# Matching a kinase domain's strand edge, oily patch and acidic corner

The target is a protein kinase domain-containing protein from Glomeromycetes. Its binding site poses three chemical problems at once. The edge of a strand, from Phe34 to Leu40, offers backbone groups that want hydrogen-bonding partners. Beside it lies a mostly oily surface made by Cys24, Tyr28 and Ile35. Acidic residues sit nearby: Glu4 and Asp91 at one end, Glu29 at another.

Target sequence: MQNEIKIYKVLTNIQGKYIPKLVCYGHYEGGMSFIIGTTLVGTTLGDHITEQQKTKAIEALKAIHDHGVLHNDVRKENILINDNGNVHIIDFGMASLEDLKKKRKSFNRELLELSRLLDYYTM

The binder is a 92-residue miniprotein. Its strand 2 pairs with the target's strand edge, while its helix 2 covers the oily surface.

Starting sequence: MKDKPYTVKVKLKDLDDPKKKILVKMKVPERVFKKILSLMKKGKAERFVLKLLKFLKRFGVDLKNLDAEIILLDKDGNPVERKRMKVDKKKN

Modelled complex:
């Protein structure tokens, strides 16, 4: 839980553009419950997306990777499209900070994974 | 599965400002999950939402007239219960 907060803070420069804005967080009543609140930035992938939307999703993940963050949970439920056709990636609960040079294969593998997922919805 | 928390999602949409939409994700122990579930089944889910709004106010978020949707997920991520309601804080 606190790791996800750290990830949102690392990604401050892209909040509101490629990922939701972090609104609130912390322990809730009794100290054993934890809350993360963000802006609600669209809906999950539908039956069909455009090539432009695919390109924007890849752009979003690349921006996340440029900050040294692996998402580690790439799937359709974590990709949101808003009314303007912009794409946000959500749910950093499994995300990790990694050294770009030491983990280059992992970052490339995640981009490939996203690309294959999105090809399913662009045809 | 011993200490894996349950997930509660709450979608909050300001009825007076459609640009204010918030997704709250909570990780809660089983007893808290069951308490929320009980409130939902008794038609008292508004109590939970009002407490959540007090938490949000600490961060400068003040929603008064809203559409709230509560989604309870089991440990496998499957919805167990879902309830949508309007909450008017002015009445409470």
């Amino acid at each position: 839980m606190q790791n996800e907060i750290k990830i949102y803070k690392v990604l401050t420069n892209i909040q509101g553009k490629y990922i939701p804005k972090l609104v609130c967080y912390g322990h809730y009543e009794g100290g054993m419950s934890f809350i993360i609140g963000t802006t609600l930035v669209g809906t999950t992938l539908g039956d069909h997306i455009t090539e432009q939307q695919k390109t924007k999703a890849i752009e979003a993940l690349k921006a996340i990777h440029d900050h040294g963050v692996l998402h580690n949970d790439v799937r359709k439920e974590n990709i949101l499209i808003n009314d303007n056709g912009n794409v946000h990636i959500i749910d950093f609960g499994m995300a990790s900070l990694e050294d770009l040079k030491k983990k280059r294969k992992s970052f490339n593998r995640e981009l490939l994974e996203l690309s294959r997922l999105l090809d399913y919805y662009t045809m | 599965m011993k200490d894996k928390p349950y997930t509660v999602k709450v979608k909050l949409k300001d009825l007076d400002d459609p640009k204010k939409k918030i997704l709250v994700k909570m990780k809660v122990p089983e007893r808290v999950f069951k308490k929320i579930l009980s409130l939902m089944k008794k038609g008292k889910a508004e109590r939970f939402v009002l407490k959540l709004l007090k938490f949000l106010k600490r961060f400068g978020v003040d929603l008064k007239n809203l559409d709230a949707e509560i989604i309870l997920l089991d440990k496998d991520g499957n919805p167990v219960e879902r309830k949508r309601m309007k909450v008017d804080k002015k009445k409470n």

Everything here is computed: no binder was made or tested, and both the structures and the binding effects are predictions. Each mutant is compared with the parent sequence, the best design so far, and takes its place only if it is predicted to bind better.

## 1. p.Val32Ile and p.Leu52Tyr

Can larger side chains fill the helix side of the interface? In the parent sequence, Val32 on helix 1 only grazes target Ser33, and Leu52 on helix 2 lightly touches target Tyr28 and Ile35.

Result: the modelled interaction gets much weaker. Tyr52 does press more firmly on Tyr28 and Ile35, but binder Val28 loses Ser33 and binder Phe55 loses Gly26. Perhaps the bulkier Tyr52 disturbs its neighbors; the pair of replacements cannot be separated.

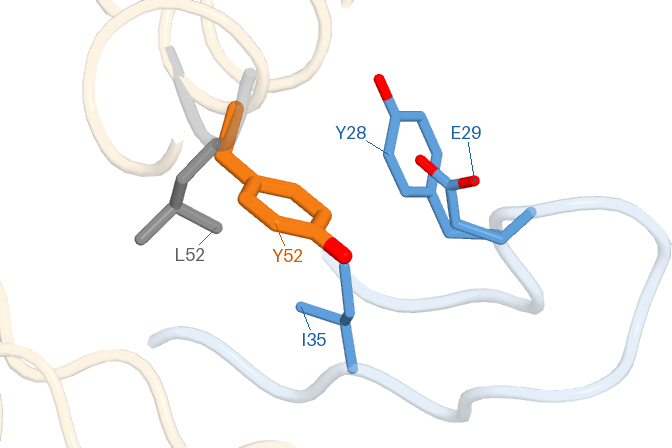
Close-up of p.Leu52Tyr near target Tyr28, Glu29 and Ile35, with the old side chain gray, the new one orange and the target's residues blue. Dashes in these pictures mark polar contacts in a single prediction; the text counts only contacts that most of the models share.

## 2. p.Lys25Ala and p.Leu52Arg

What happens if a positive charge leaves strand 2 and another appears on helix 2? Lys25 forms salt bridges with target Glu4 and Asp91, and its backbone hydrogen-bonds with that of Ile36. Leu52 makes light contact with Tyr28 and Ile35.

Result: this mutant is expected to be a far weaker binder. Ala25 keeps the backbone bond but has no charge to offer the two acids. Arg52 gains a salt bridge with Glu29, and its backbone bonds to Tyr28. The likely reason is that the new bridge does not make up for the two lost ones, though Leu52 may matter too.

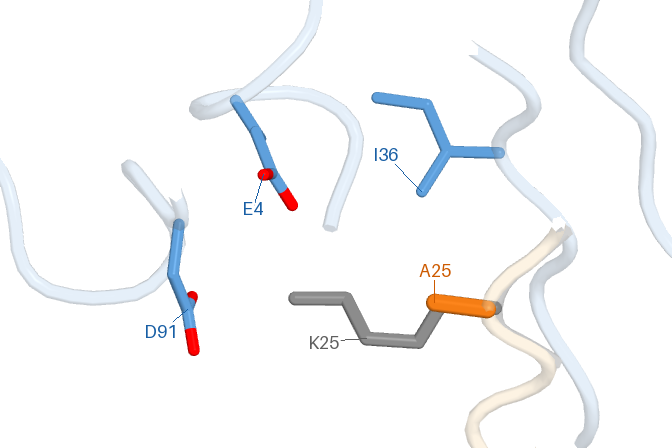
Close-up of p.Lys25Ala near target Glu4, Ile36 and Asp91.

## 3. p.Lys27Glu and p.Phe55His

Does the helix need a large oily ring at position 55? Phe55 touches Cys24, Gly26, Tyr28 and Ile35 of the target. Lys27, on strand 2, rests against Met1 and shares a backbone hydrogen bond with Phe34.

Result: predicted binding is reduced. Glu27 keeps both of its contacts, while His55 holds on to Tyr28 alone. A more polar ring may suit this oily surface poorly, but the charge reversal at position 27 could also contribute.

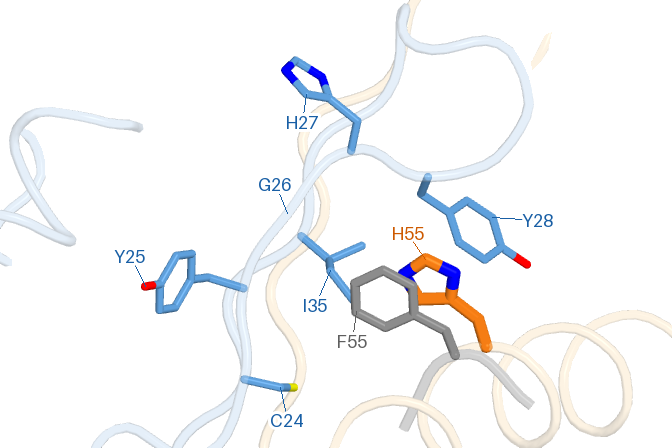
Close-up of p.Phe55His near target Cys24, Gly26, Tyr28 and Ile35.

## 4. p.Lys11Ser and p.Ile22Gln

Can the strands tolerate smaller or more polar side chains near Leu40? Lys11 lays its chain against this target residue, and Ile22 lightly touches Val23, Thr38 and Leu40.

Result: the mutant is much less likely to bind, by the model. Ser11 hardly reaches Leu40, whereas Gln22 keeps the same light contacts. Farther away, Phe55 loses Cys24 and Gly26, and Leu56 loses Cys24. Trading oily surface for polar groups is a plausible cause, but the blame cannot be divided.

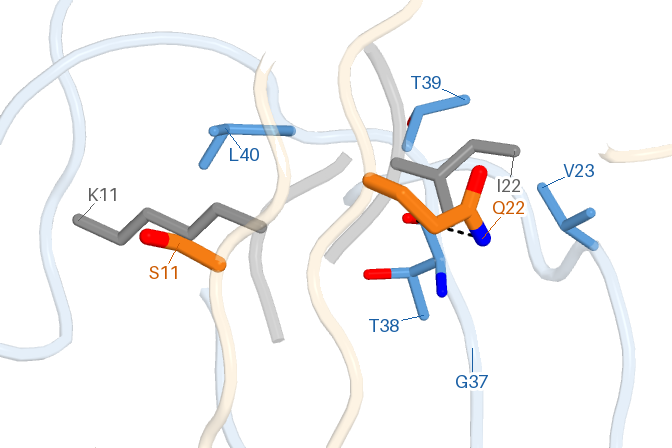
Close-up of p.Lys11Ser and p.Ile22Gln near target Val23, Thr38 and Leu40.

## 5. p.Lys27Glu and p.Val28Ala

Is the end of strand 2 sensitive to charge and size? Lys27 contacts Met1 and pairs through its backbone with Phe34. Val28, in the loop that follows, packs against Ser33.

Result: predicted binding is essentially unchanged. Glu27 repeats the old contacts, and Ala28 merely brushes Ser33. Binder Met26 now reaches Ser33, which may offset the smaller side chain. The same Glu27 was present in the weaker mutant with His55, so here it looks tolerable.

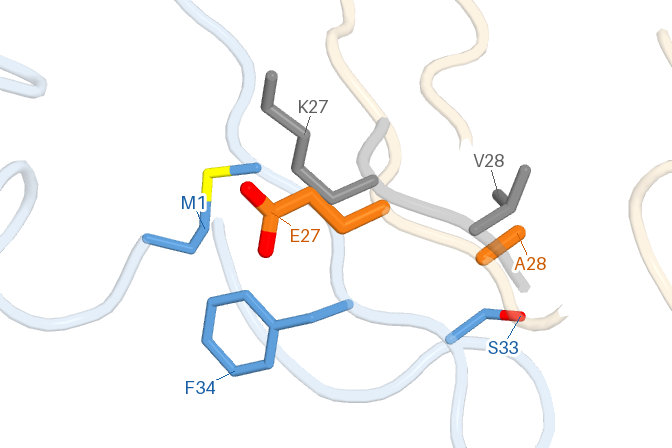
Close-up of p.Lys27Glu and p.Val28Ala near target Met1, Ser33 and Phe34.

## 6. p.Lys13Ala and p.Lys51Arg

Does it matter which positive side chain faces Glu29? Lys51, on helix 2, forms a salt bridge with this target acid. Lys13, on strand 1, only skims Leu40.

Result: the model sees no real difference from the parent sequence. Arg51 keeps the salt bridge, as expected of one positive side chain standing in for another. Ala13 has no steady contact with the target, so little seems to depend on the original Lys13.

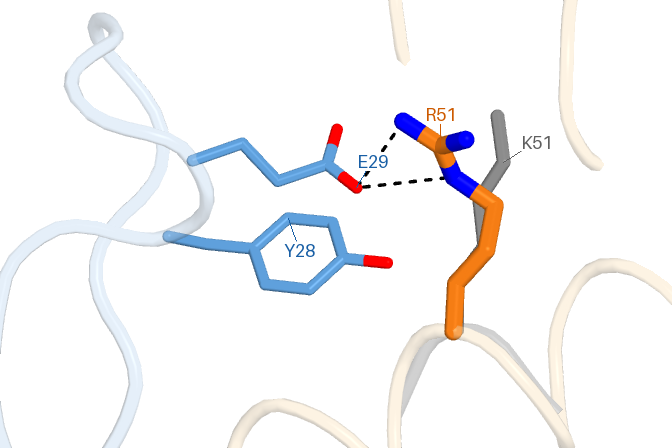
Close-up of p.Lys51Arg near target Tyr28 and Glu29.

## 7. p.Ile22Glu and p.Leu23Val

Can a negative charge sit on strand 2 beside a trimmed oily residue? Ile22 touches Val23, Thr38 and Leu40 lightly. Leu23 packs on Leu40 and forms a backbone hydrogen bond with Thr38.

Result: the modelled interaction gets weaker. Val23 of the binder retains both contacts, and Glu22 still grazes its old neighbors, plus Thr39. The charge is the more obvious mismatch with the oily residues nearby, but this mutant does not isolate it.

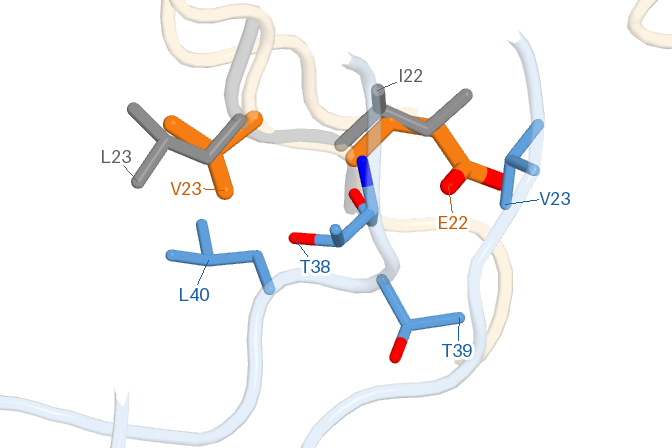
Close-up of p.Ile22Glu and p.Leu23Val near target Val23, Thr38, Thr39 and Leu40.

## 8. p.Ile22Val and p.Leu23Phe

What if the same two positions stay oily and only change shape? Ile22 has its light contacts with Val23, Thr38 and Leu40, while Leu23 packs on Leu40 and pairs with the backbone of Thr38.

Result: binding is predicted to stay about the same. Val22 and Phe23 reproduce the contacts of the residues they replace, and binder Lys13 settles against Leu40. Keeping both side chains oily probably explains the tolerance.

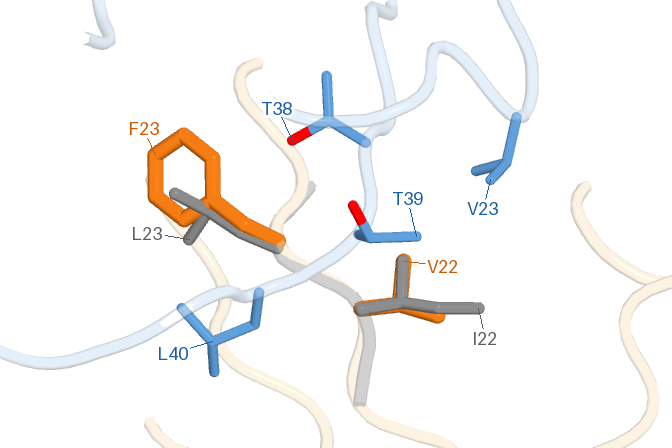
Close-up of p.Ile22Val and p.Leu23Phe near target Val23, Thr38, Thr39 and Leu40.

## 9. p.Leu23Phe and p.Lys27Ile

Can strand 2 carry more oily surface at two places? Leu23 contacts Leu40 and the backbone of Thr38; Lys27 contacts Met1 and the backbone of Phe34.

Result: the mutant is expected to bind about as well as the parent sequence. Phe23 and Ile27 both preserve the contacts they inherit. Backbone pairing does not rely on a particular side chain, which may be why these exchanges are absorbed.

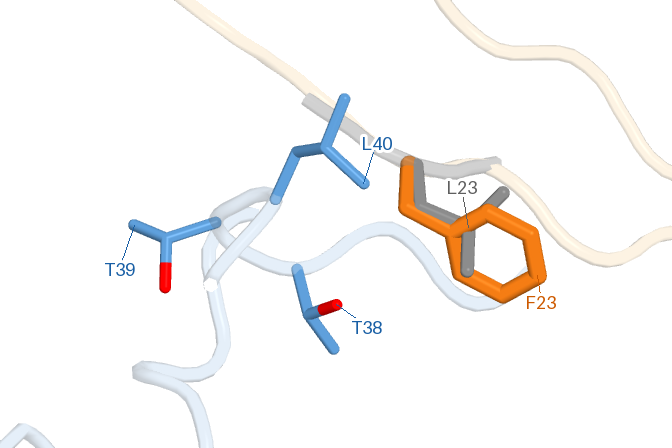
Close-up of p.Leu23Phe near target Thr38, Thr39 and Leu40.

## 10. p.Lys13Met and p.Lys25Phe

Could an aromatic ring replace the charge at position 25? Lys25 bridges to Glu4 and Asp91 and pairs with the backbone of Ile36. Lys13 makes slight contact with Leu40.

Result: these replacements are expected to hurt. Phe25 keeps only the backbone bond, and Met13 has no steady target contact. An uncharged ring cannot balance two acids, the likeliest reason for the loss.

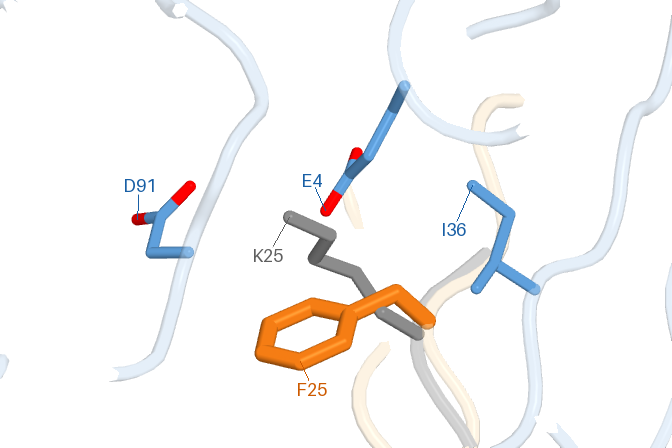
Close-up of p.Lys25Phe near target Glu4, Ile36 and Asp91.

## 11. p.Lys25Phe and p.Pro29His

Does Phe25 fare differently beside a changed loop? Lys25 again supplies the bridges to Glu4 and Asp91, and Pro29 packs on Met32 and Ser33 of the target.

Result: predicted binding drops sharply. The salt bridges disappear. His29 gains a backbone hydrogen bond with Met32 but no longer packs on Ser33. Lost charge pairing probably contributes again; how much the loop adds is unclear.

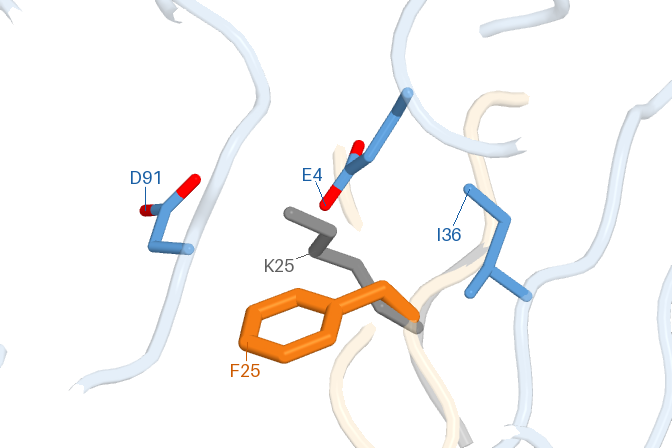
Close-up of p.Lys25Phe near target Glu4, Ile36 and Asp91, in the mutant that also carries p.Pro29His.

## 12. p.Phe48Arg and p.Lys51Tyr

Can the positive charge facing Glu29 move along helix 2? Lys51 holds the salt bridge with this acid, and Phe48 lightly touches Tyr28.

Result: predicted binding is little changed. Arg48 now bridges to Glu29, while Tyr51 packs on Tyr28 and Glu29. The relocated charge plausibly compensates for the missing lysine.

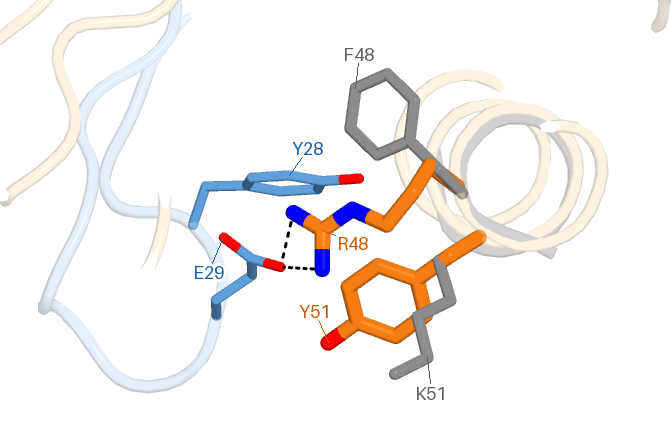
Close-up of p.Phe48Arg and p.Lys51Tyr near target Tyr28 and Glu29.

## 13. p.Lys13Leu and p.Lys25Tyr

Can a hydroxyl group stand in for the charge at position 25? Lys25 has its two salt bridges and its backbone bond to Ile36; Lys13 skims Leu40.

Result: the mutant is expected to be a weaker binder. Tyr25 hydrogen-bonds to Glu4 and packs on Glu4 and Ile36, but has no salt bridge. Leu13 still only skims Leu40. Tyrosine is normally neutral, so it probably answers the acids less well than lysine does.

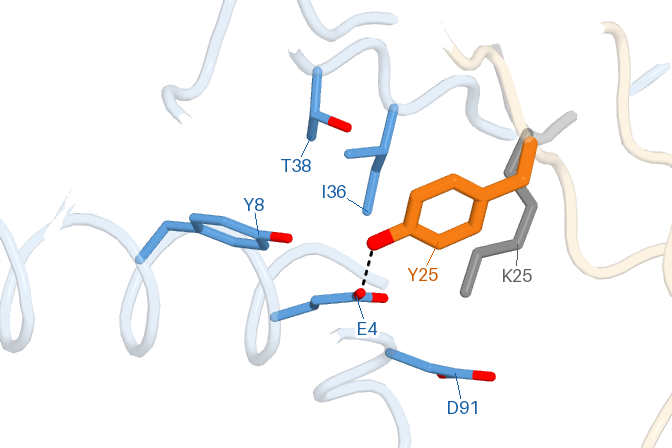
Close-up of p.Lys25Tyr near target Glu4, Ile36 and Asp91.

## 14. p.Asp3Asn and p.Phe55Thr

What if the ring at position 55 gives way to a small side chain? Phe55 covers Cys24, Gly26, Tyr28 and Ile35. Asp3, in a loop, has no steady contact with the target.

Result: the modelled interaction gets stronger, and Asn3 and Thr55 are carried into the parent sequence. Thr55 touches only Tyr28, but binder Phe59 now reaches Tyr25, Gly26 and Ile35. The smaller side chain may leave room for Phe59. Asn3 touches nothing steadily, though removing its negative charge could still matter.

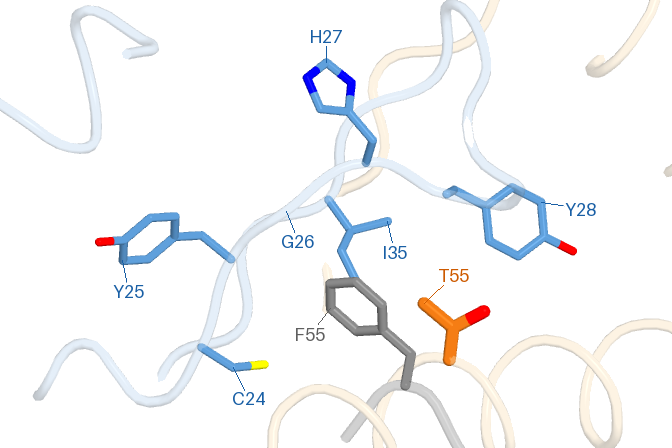
Close-up of p.Phe55Thr near target Cys24, Gly26, Tyr28 and Ile35.

## 15. p.Val24Ala and p.Lys25His

In this new parent sequence, can histidine serve at position 25? Lys25 still bridges to Glu4 and Asp91, and Val24 packs on Ile35.

Result: predicted binding is reduced, so the parent sequence stands. His25 hydrogen-bonds to Glu4 and packs on Ile36, while Ala24 makes only light contacts. Binder Lys4 even gains salt bridges with Asp73 and Asp91. Losing lysine's dependable charge is a likely factor, with the smaller Ala24 a possible second.

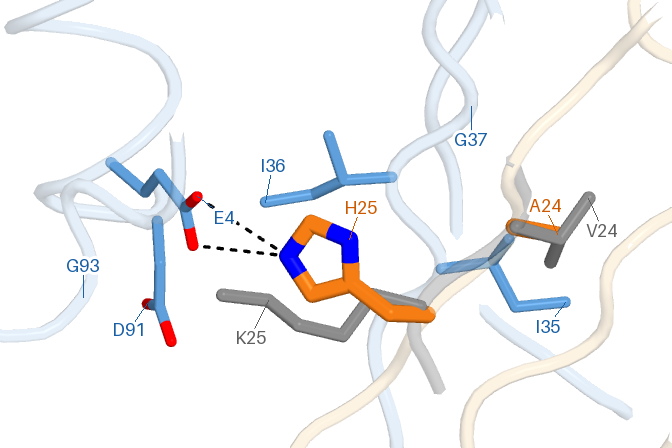
Close-up of p.Val24Ala and p.Lys25His near target Glu4, Ile35, Ile36 and Asp91.

## 16. p.Lys27Ile and p.Leu63Phe

What do two oily replacements do, one on strand 2 and one away from the interface? Lys27 now contacts the target only through its backbone bond with Phe34. Leu63, in a loop, has no steady contact.

Result: the mutant is more likely to bind, by the model, and Ile27 and Phe63 join the parent sequence. Ile27 keeps the backbone bond, and Phe63 still touches nothing. Lys4 gains a salt bridge with Asp73, although it also lies near Arg75, a like charge. These contacts do not clearly explain the gain, and neither replacement can claim it alone.

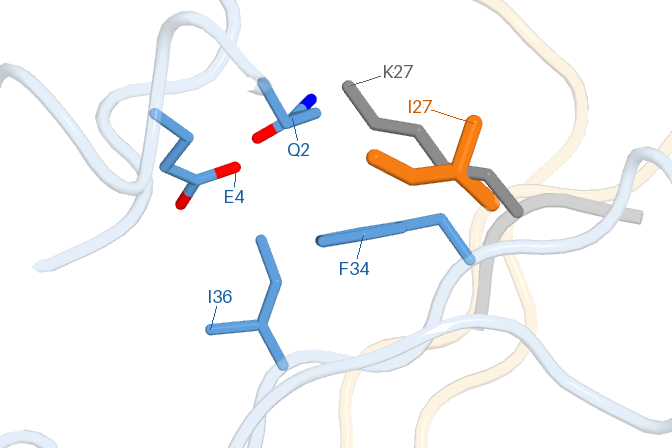
Close-up of p.Lys27Ile near target Glu4, Phe34 and Ile36.

## 17. p.Leu23Phe and p.Val32His

Can extra aromatic surface help the updated parent sequence? Leu23 pairs with the backbone of Thr38, and Val32 just grazes Ser33.

Result: no meaningful change is predicted. Phe23 adds packing on Leu40; His32 packs on Tyr28 and hydrogen-bonds to Ser33. More contacts do not guarantee tighter predicted binding, and nothing in the model shows what offsets them.

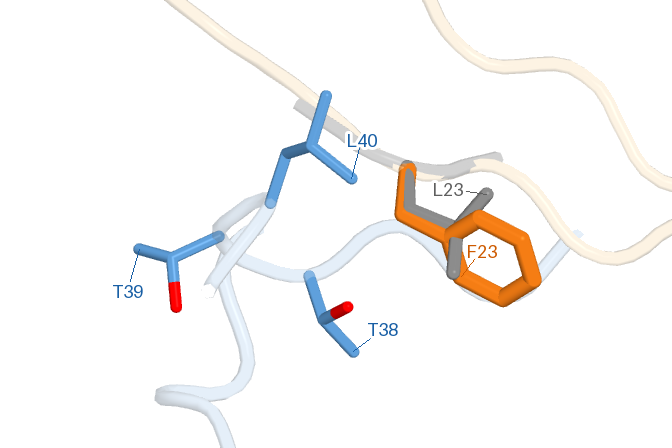
Close-up of p.Leu23Phe near target Thr38, Thr39 and Leu40.

## 18. p.Leu23Phe and p.Thr55Phe

Does the large ring at position 55 suit the current parent sequence? Thr55 packs only on Tyr28, and Leu23 has its backbone bond with Thr38.

Result: the pair is expected to hurt. Phe55 recovers Cys24, Gly26, Tyr28 and Ile35, but Phe59 gives up Tyr25 and Gly26. Since Phe23 is tolerated in three other mutants, Phe55 is the likelier problem, perhaps because its bulk displaces Phe59.

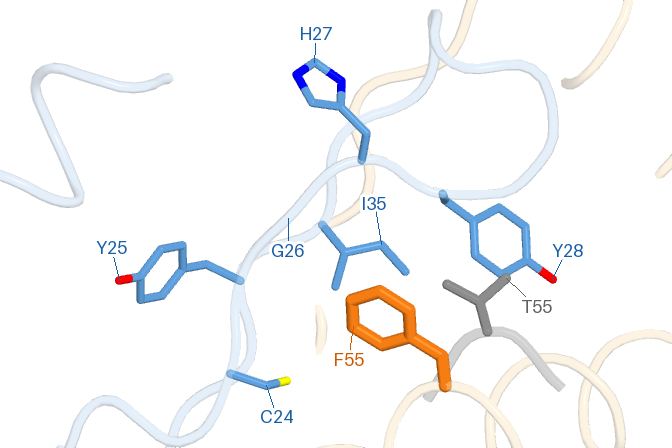
Close-up of p.Thr55Phe near target Cys24, Gly26, Tyr28 and Ile35.

## 19. p.Met1Gln and p.Lys13Tyr

Can a ring cover Leu40 better than a lysine chain? Lys13 now packs on this target residue, while Met1 of the binder has no steady contact.

Result: predicted binding is unchanged for practical purposes. Tyr13 also packs on Leu40, and Gln1 remains uninvolved. Both side chains at position 13 can cover the same oily neighbor, which may be why the exchange is neutral.

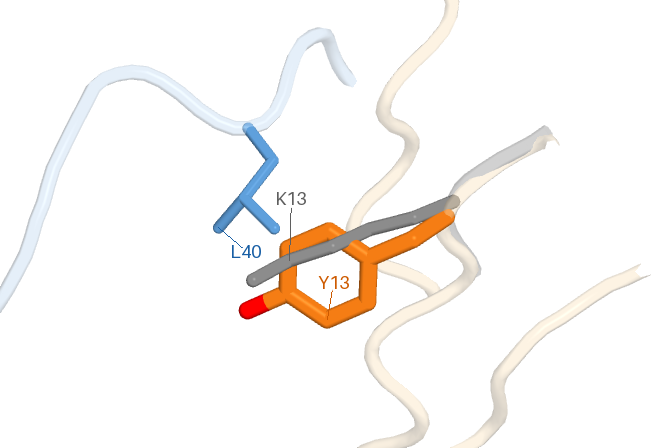
Close-up of p.Lys13Tyr near target Leu40.

## The design that comes out ahead

The best design overall is the mutant from section 16. It differs from the starting sequence by p.Asp3Asn, p.Lys27Ile, p.Phe55Thr and p.Leu63Phe, and is predicted to bind better than that start.

Final sequence: MKNKPYTVKVKLKDLDDPKKKILVKMIVPERVFKKILSLMKKGKAERFVLKLLKTLKRFGVDFKNLDAEIILLDKDGNPVERKRMKVDKKKN

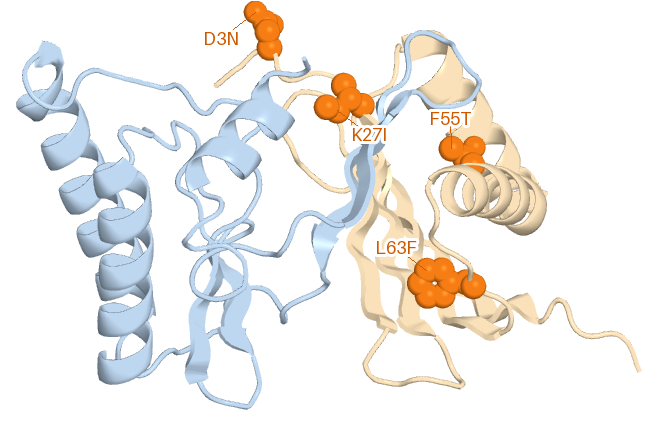
The whole final complex, with the target pale blue, the binder pale orange and the side chains that differ from the start shown as orange spheres.

## What this target wants from a binder

The predictions favor a strand that pairs with the target's edge, with binder residues 21, 23, 25 and 27 meeting Leu40, Thr38, Ile36 and Phe34 through their backbones. Position 25 gives the steadiest lesson: keep lysine, whose charge answers Glu4 and Asp91. Alanine, phenylalanine, tyrosine and histidine all accompany weaker predicted binding, although always alongside a second replacement.

Near Leu40, position 23 accepts leucine or phenylalanine, and position 22 appears to prefer an oily side chain. Glutamine and glutamate there both occur in weaker mutants, but never alone. Position 13 is permissive, and position 27 needs its backbone more than any one side chain.

On helix 2, a small threonine at position 55, with Phe59 over Cys24, Tyr25 and Gly26, looks better than a large ring at 55. A positive charge should face Glu29, from position 51 or perhaps 48. Leucine at 52 is the safer choice, since tyrosine and arginine both appear in much weaker mutants, again with partners that blur the cause.

What to avoid, then, is leaving the acids unpaired, putting polar or charged groups against the oily surface, and adding bulk that pushes a useful neighbor aside. A new contact is worth having only if it does not cost a better one.